Q: The target is a DUF2203 domain-containing protein from a Chloroflexota bacterium: MPQFTRAEAEALLPRVRPLLEDLKRRKATYDARPSPPVASEIEALLRELAELRVEVKDLDSGLIDFRTQRSGEEVYLCWRLGEGDRIAWWHTLEGGFAARRPLVEN

The starting binder is a nanobody, numbered sequentially along its chain: QVQLQESGGGLVQPGGSLRLSCAASGSISSSDSVGWYRQAPGKQREPVAISFTPSITLYAEPVKGRFTISRDNAQNKVYLQMNSLKPEDTAVYYCWLRRGGAADSSWGQGTQVTVSS

Predicted complex (target, then binder):
């Protein structure tokens, strides 16, 4: 799997944020009135994010992961709508959001 | 092209349960969308449950809380657990898969589910 540096992932956030906000709106529409056209719109947005190698983990909160390496091991950088312009969290591939830990900054 | 084969359909009483299985002839990856659609007589085929990724799933409103889609990527299978079945759930159920990035979908041949006394 291609991996991101923290800087590369942060550079994508301006492109990613509007897609996640649109996803959140489309999900709310689907929950209120499910329909095949809205499901297709959600699928298309998820595909755009997948082409950027962004792994969406929750539509309602806009939770995403980026694959990265930490001390020779593959892990996730973790970010969610509302967390600003910096990525502050990571977790193991198996640990998920509940196990995320702060990144140590220089 | 992935071949999909459904199984597990049949006749069941209202309130009963069924588990549909879908075997794929090739690998299912975490980037693939998989799902279940259904078509009742005289109606258009409609989505029932769609898993866009292992983390992202949508259900049709009439089935929320009663049906659960799941994947077993290691065995190349997709499942639909159907609980609290109602006569309105009577339909042919189709397994569906779309590869990440592909325009075309793969469909199974369908399995009949009939909910009746």
């Amino acid at each position: 799997m291609p991996q991101f540096t923290r800087a590369e992932a942060e550079a994508l956030l301006p492109r990613v944020r509007p897609l996640l906000e649109d996803l959140k709106r489309r999900k709310a529409t689907y929950d209120a009135r499910p329909s095949p056209p809205v499901a297709s719109e959600i699928e298309a947005l998820l595909r755009e994010l997948a082409e950027l190698r962004v792994e969406v983990k929750d539509l309602d909160s806009g939770l995403i992961d980026f694959r990265t390496q930490r001390s020779g091991e593959e892990v996730y950088l973790c970010w969610r709508l509302g967390e600003g312009d910096r990525i502050a969290w990571w977790h193991t591939l198996e640990g998920g959001f509940a196990a995320r830990r702060p990144l140590v900054e220089n | 092209q992935v071949q999909l084969q459904e199984s597990g359909g049949g006749l069941v009483q209202p309130g009963g349960s069924l588990r549909l299985s879908c075997a794929a002839s090739g690998s299912i990856s975490s980037s693939d969308s998989v799902g279940w659609y259904r078509q009742a007589p005289g109606k258009q085929r409609e989505p029932v449950a769609i898993s866009f990724t292992p983390s992202i799933t949508l259900y049709a409103e009439p089935v929320k809380g009663r049906f659960t889609i799941s994947r077993d990527n290691a065995q190349n299978k997709v499942y639909l657990q159907m609980n609290s079945l109602k006569p309105e759930d009577t339909a042919v159920y189709y397994c569906w898969l779309r590869r990440g990035g592909a325009a075309d979908s793969s469909w199974g041949q369908g399995t009949q589910v009939t909910v009746s006394s």

A: All structures and changes in binding here are computed predictions, and none has been confirmed by measurement.

Q: The first trial is L58→Y, in the binder's CDR2, where leucine rests against the target's K27, Y30 and I42. Would it strengthen the grip?

A: No, the predicted grip is far weaker than the starting design's, and no reliable pose emerges. Tyrosine may be too bulky or polar for this site. The starting design remains the parent, the best design so far.

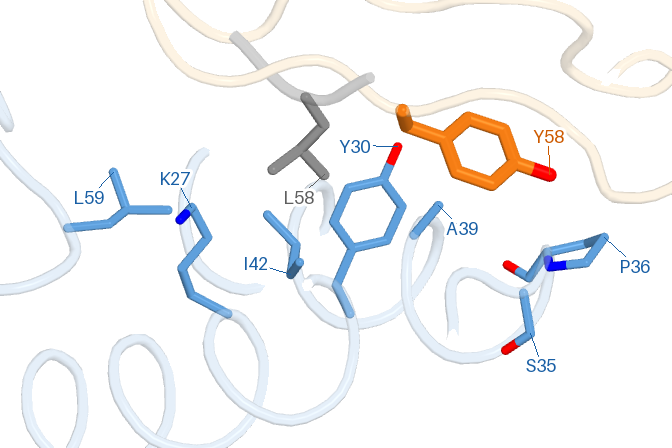
L58→Y near the target's K27, Y30 and I42, with the old side chain gray, the new one orange and target residues blue. Throughout, dashed lines are the polar contacts of just the one model drawn; the text follows the consensus of the predictions, so the two can differ.

Q: I only want variants that improve binding. Does I56→L qualify? This CDR2 isoleucine lies against the target's V56, K57 and L59.

A: It doesn't; predicted binding drops steeply, and the binder cannot be placed with confidence. The side chains are equally large and both hydrophobic, so isoleucine's branching close to the backbone probably matters here.

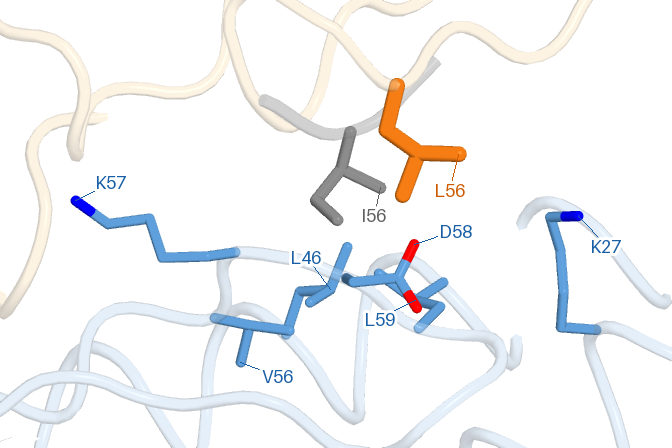
I56→L beside the target's V56, K57 and L59.

Q: Tell me if S55→G with R98→Q compromises binding. S55 in CDR2 touches the target's K57, while R98 in CDR3 forms a salt bridge with its E43 and sits near the like-charged R47.

A: Yes, modelled binding is badly compromised, with no dependable pose. Glutamine cannot keep the salt bridge and glycine may loosen the loop, but their effects can't be separated.

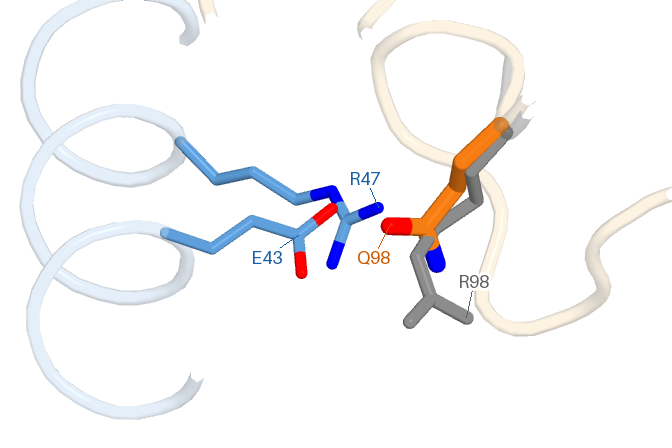
R98→Q, overlaid on the parent's pose, with the target's E43 and R47.

Q: Suppose the parent acquires S33→D and S55→N. S33 in CDR1 grazes the target's E43, and S55 meets its K57. Which way would binding move?

A: Sharply downward, most likely, and the pose becomes uncertain. An aspartate beside E43 could be repelled, though the asparagine may also be responsible.

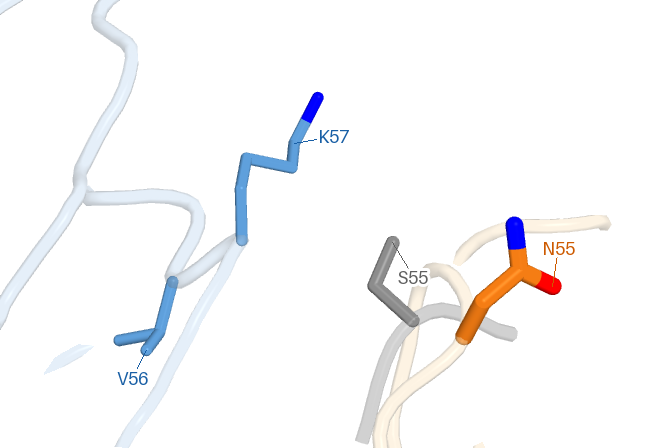
S55→N near the target's V56 and K57.

Q: Is S55→R alone a gain-of-affinity mutation, given the serine's contact with the target's K57?

A: No, predicted affinity falls a long way. The arginine only brushes K57, plausibly because the positive charges repel.

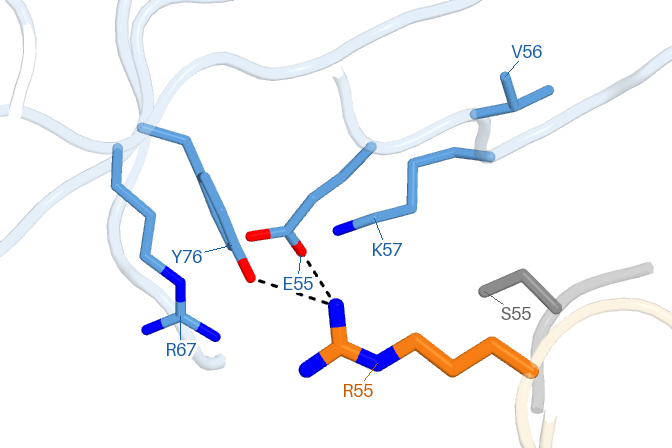
S55→R with the target's E55, V56 and K57.

Q: Would you expect L58→N to loosen the hold? It replaces the leucine lying against the target's K27, Y30 and I42.

A: Yes, the computed hold loosens greatly, and no convincing pose remains. Asparagine is near leucine in size but polar, which probably suits the ring of Y30 and the hydrocarbon of I42 poorly.

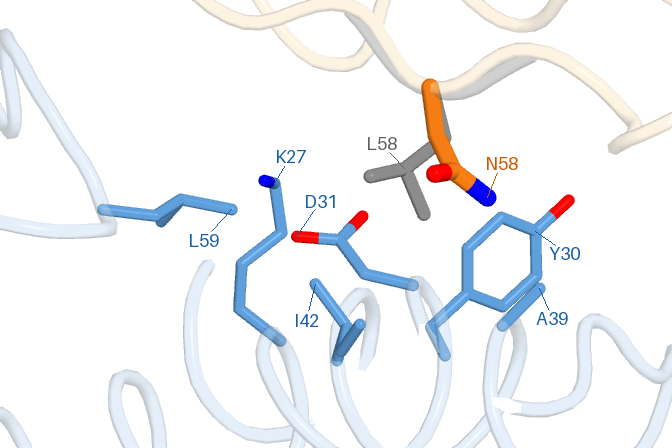
L58→N, overlaid on the parent's pose, near the target's K27, Y30 and I42.

Q: Would L58→A, shortening that same side chain, strengthen the grip?

A: No, the grip is predicted to be much weaker, again without a trustworthy pose. Alanine is nonpolar but presumably too short to fill the space. Together with tyrosine and asparagine, it suggests that both size and hydrophobicity count here.

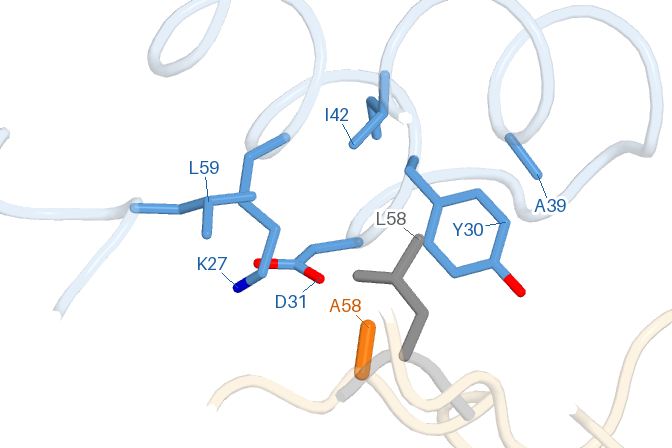
L58→A facing the target's K27, Y30 and I42.

Q: Does A102→T qualify as an improvement? This CDR3 alanine has no lasting contact with the target.

A: It doesn't; computed binding goes far down, and the pose is in doubt. The contacts don't explain this result.

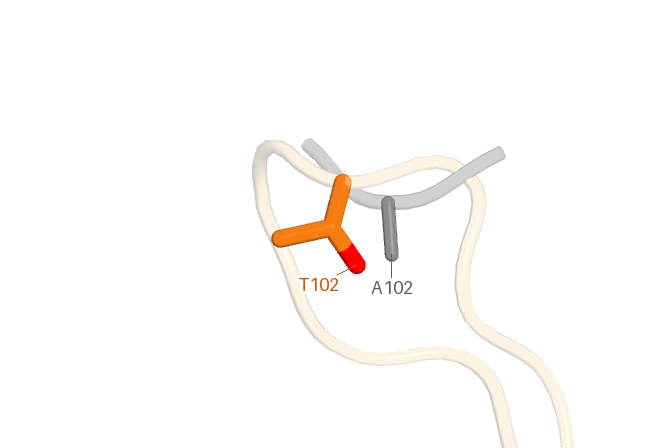
A102→T, overlaid on the parent's pose, with no target residue close enough to draw.

Q: Tell me if S55→Q, replacing the serine against the target's K57, compromises binding.

A: Yes, severely, in the prediction. Glutamine makes no stable contact, although the binder's L58 now reaches the target's L59. A longer neutral side chain seems to give up the K57 contact without offering any charge attraction.

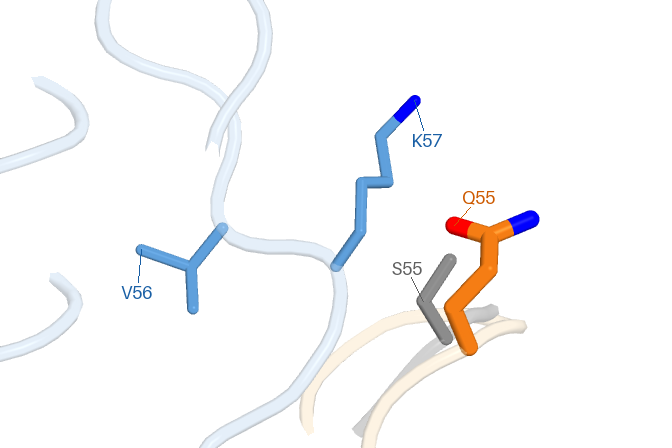
S55→Q near the target's V56 and K57.

Q: If the parent acquires Y59→V, in place of a CDR2 tyrosine that skims the target's Y30, which way would binding move?

A: Downward, most likely. Valine loses even that light touch. So marginal a contact hardly explains the decline, and valine's branching might instead disturb the backbone beside the binder's L58.

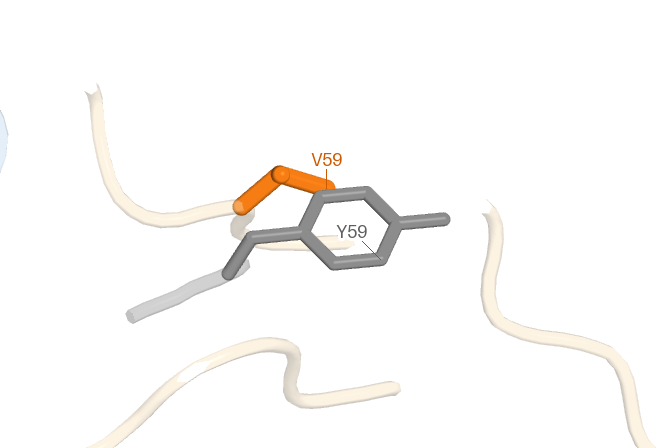
Y59→V, with no target residue near enough to show.

Q: Is Y59→K, at the same glancing contact with the target's Y30, a gain-of-affinity mutation?

A: No, predicted affinity is about unchanged. Lysine skims Y30 as tyrosine does, so an aromatic ring appears unnecessary here. The parent is still the starting design.

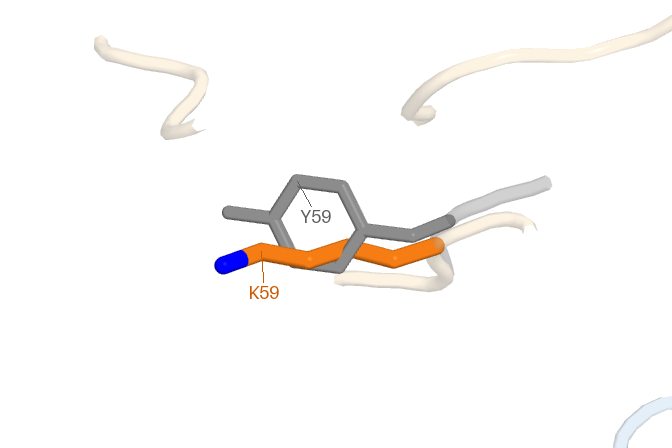
Y59→K, with no target residue within drawing range.

Q: Would you expect G100→W to loosen the hold? This CDR3 glycine has no consistent contact with the target.

A: No, the modelled hold tightens. Tryptophan settles against the target's R47 and A50, and the binder's R99 and A102 gain backbone hydrogen bonds to R47. The broad ring probably covers unused helix surface and helps position the loop. This variant becomes the parent.

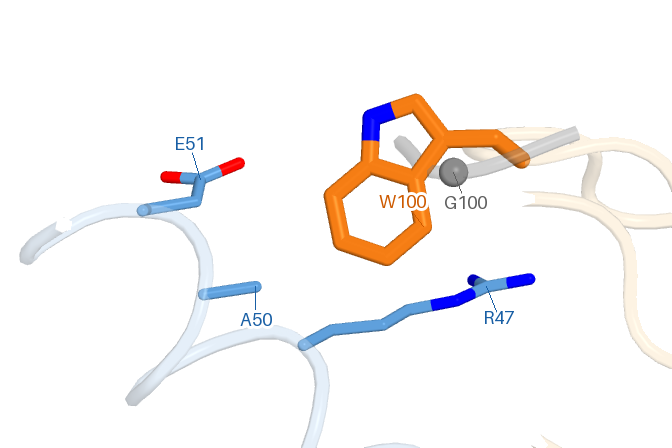
G100→W with the target's R47, A50 and E51.

Q: Would F52→V with L58→F strengthen the grip? F52 in CDR2 covers the target's A39, I42, E43 and L46, while L58 meets its K27, Y30 and I42.

A: No, the predicted grip is far weaker than the new parent's, with no credible pose. Shrinking one side chain and enlarging the other may spoil the fit around I42, but neither mutation can be singled out.

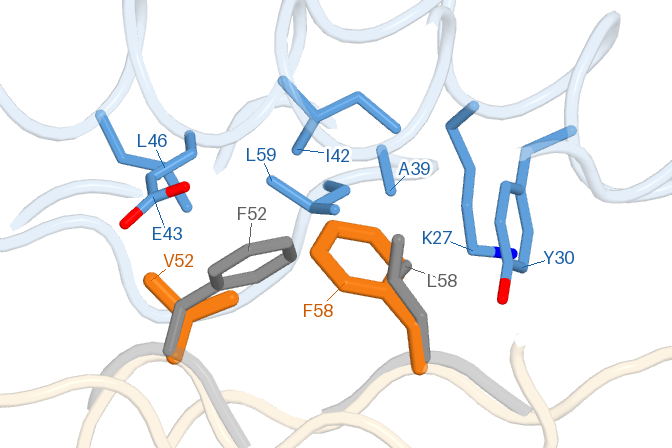
F52→V and L58→F, overlaid on the parent's pose, around the target's Y30, I42 and L46.

Q: Does F52→L alone qualify as an improvement on the ring that spans the target's A39, I42, E43 and L46?

A: It doesn't; predicted binding goes down. Leucine keeps I42, E43 and L46, leaving A39 to the binder's L58. In CDR3, R98 no longer lies snugly against E43, and A102 loses its hydrogen bond to R47. The larger ring may help seat that loop too.

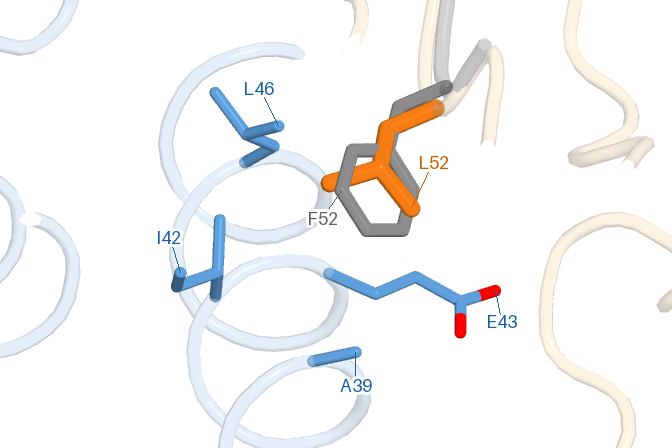
F52→L against the target's A39, I42, E43 and L46.

Q: Tell me if F52→I, replacing that same ring, compromises binding.

A: Yes, heavily, as modelled. Isoleucine touches the same target residues as leucine, and the binder's L58 again takes over A39, but R99 and A102 both lose their backbone hydrogen bonds to R47. Hydrophobicity alone seems insufficient, and branching near the backbone may fit especially poorly. The parent keeps F52.

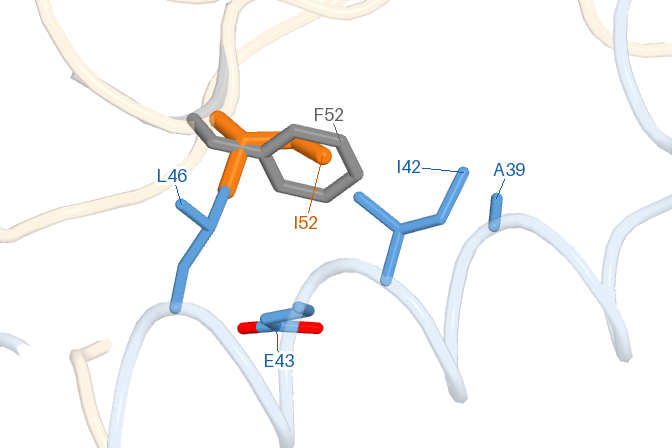
F52→I against the target's A39, I42, E43 and L46.

Q: If the parent acquires S55→D, at the serine touching the target's K57, which way would binding move?

A: Upward, most likely. Aspartate keeps the contact and adds a salt bridge to K57, apparently outweighing the like charge of the target's nearby E55. A short acid suits a lysine partner, which fits the earlier losses with arginine and glutamine. D55 joins W100 in the parent.

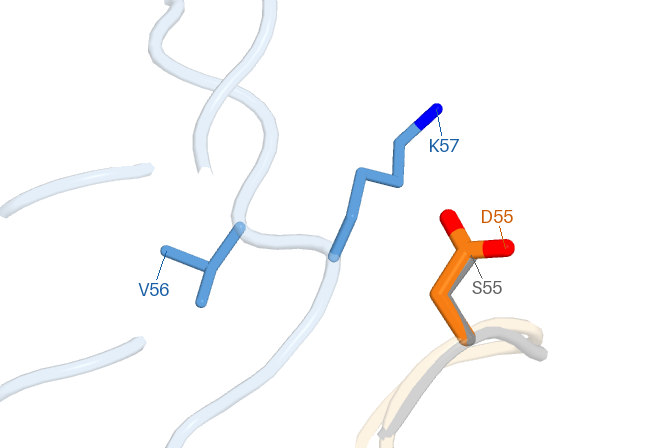
S55→D beside the target's V56 and K57.

Q: Do Y59→D and R99→P together give a gain in affinity? Y59 grazes the target's Y30, and R99 in CDR3 makes a backbone hydrogen bond to its R47.

A: Yes, predicted affinity improves. D59 and P99 retain those contacts, while the binder's S33 and the backbone of R98 gain hydrogen bonds to R47. The contact with the target's A39 passes from F52 to L58. Proline may stiffen the loop and removes a positive charge near R47, but neither mutation is tested alone. Both are carried forward.

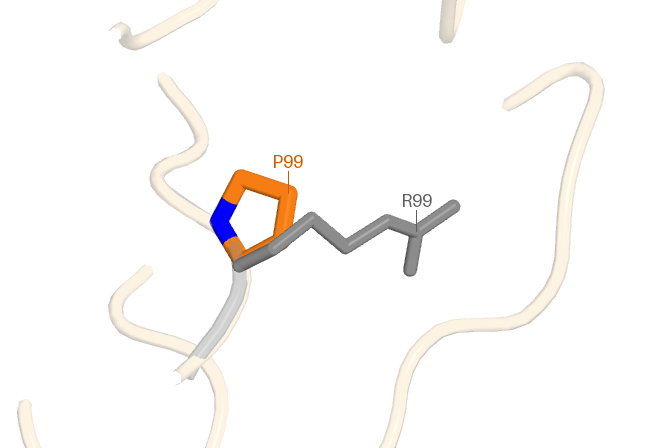
R99→P, with no target residue close enough to draw.

Q: Would you expect W100→F to loosen the hold? In this parent, the tryptophan lies against the target's R47.

A: No, the computed hold is essentially unchanged. Phenylalanine contacts R47 and A50, and the binder's D55 no longer sits close to the target's E55. Either aromatic ring seems able to cover this spot, and the parent keeps W100.

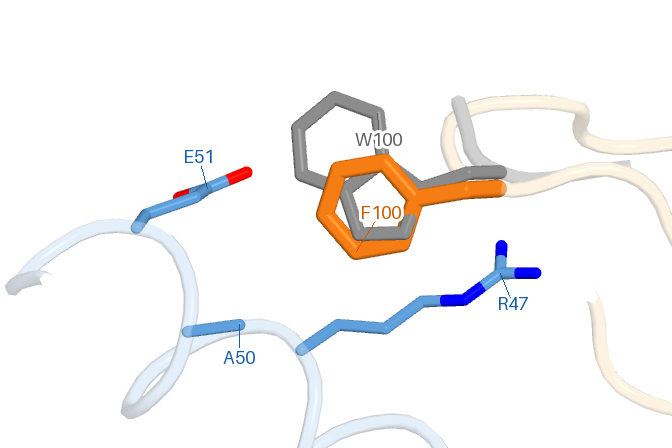
W100→F with the target's R47, A50 and E51.

Q: Would A102→V strengthen the grip? The alanine now just brushes the target's R47.

A: No, predicted binding stays roughly where it is. Valine touches R47 just as lightly, so its extra bulk seems to add little, and D55 again sits away from the target's E55. The similarly shaped threonine's large predicted loss comes in a different parent and remains unexplained. A102 stays.

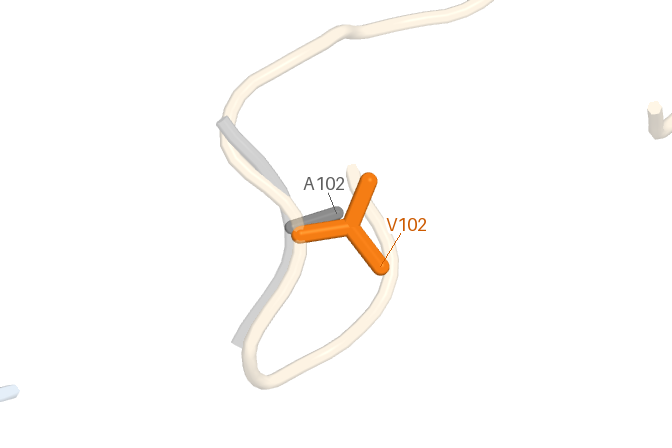
A102→V, with no target residue near enough to show.

Q: Which design is best overall?

A: The one carrying S55→D, Y59→D, R99→P and G100→W, which has a confidently modelled interface and is predicted to bind far better than the starting design: QVQLQESGGGLVQPGGSLRLSCAASGSISSSDSVGWYRQAPGKQREPVAISFTPDITLDAEPVKGRFTISRDNAQNKVYLQMNSLKPEDTAVYYCWLRPWGAADSSWGQGTQVTVSS

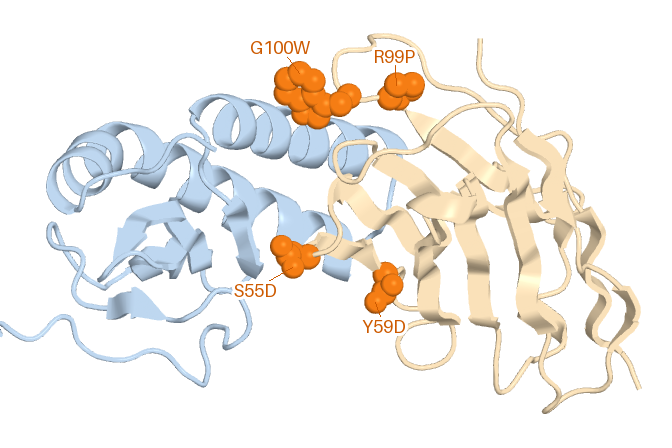
The whole final complex, with the target pale blue, the binder pale orange and side chains that differ from the start as orange spheres.

Q: What does this target want from a binder?

A: The predictions favor a closely fitted hydrophobic core in CDR2. That means phenylalanine at 52 over the target's I42, E43 and L46, isoleucine at 56 against its V56, K57 and L59, and leucine at 58 among its K27, Y30, A39 and I42. The binder's framework residues Y37, P47 and A60 add contacts around the target's P34 to P36, though no trial tests them.

Around that core, the predictions favor a short acid at 55 for the target's K57 and an aromatic ring at 100 against its R47. The binder's S33 and the backbone at 98 and 99 supply hydrogen bonds to R47. R98 pairs with the target's E43 and looks worth keeping, although it is never changed alone. D59 and P99 are supported only as a pair.

The predictions argue against reshaping the side chains at 52, 56 and 58, even conservatively, and against arginine or glutamine at 55. In the starting design, they also disfavor valine at 59 and threonine at 102.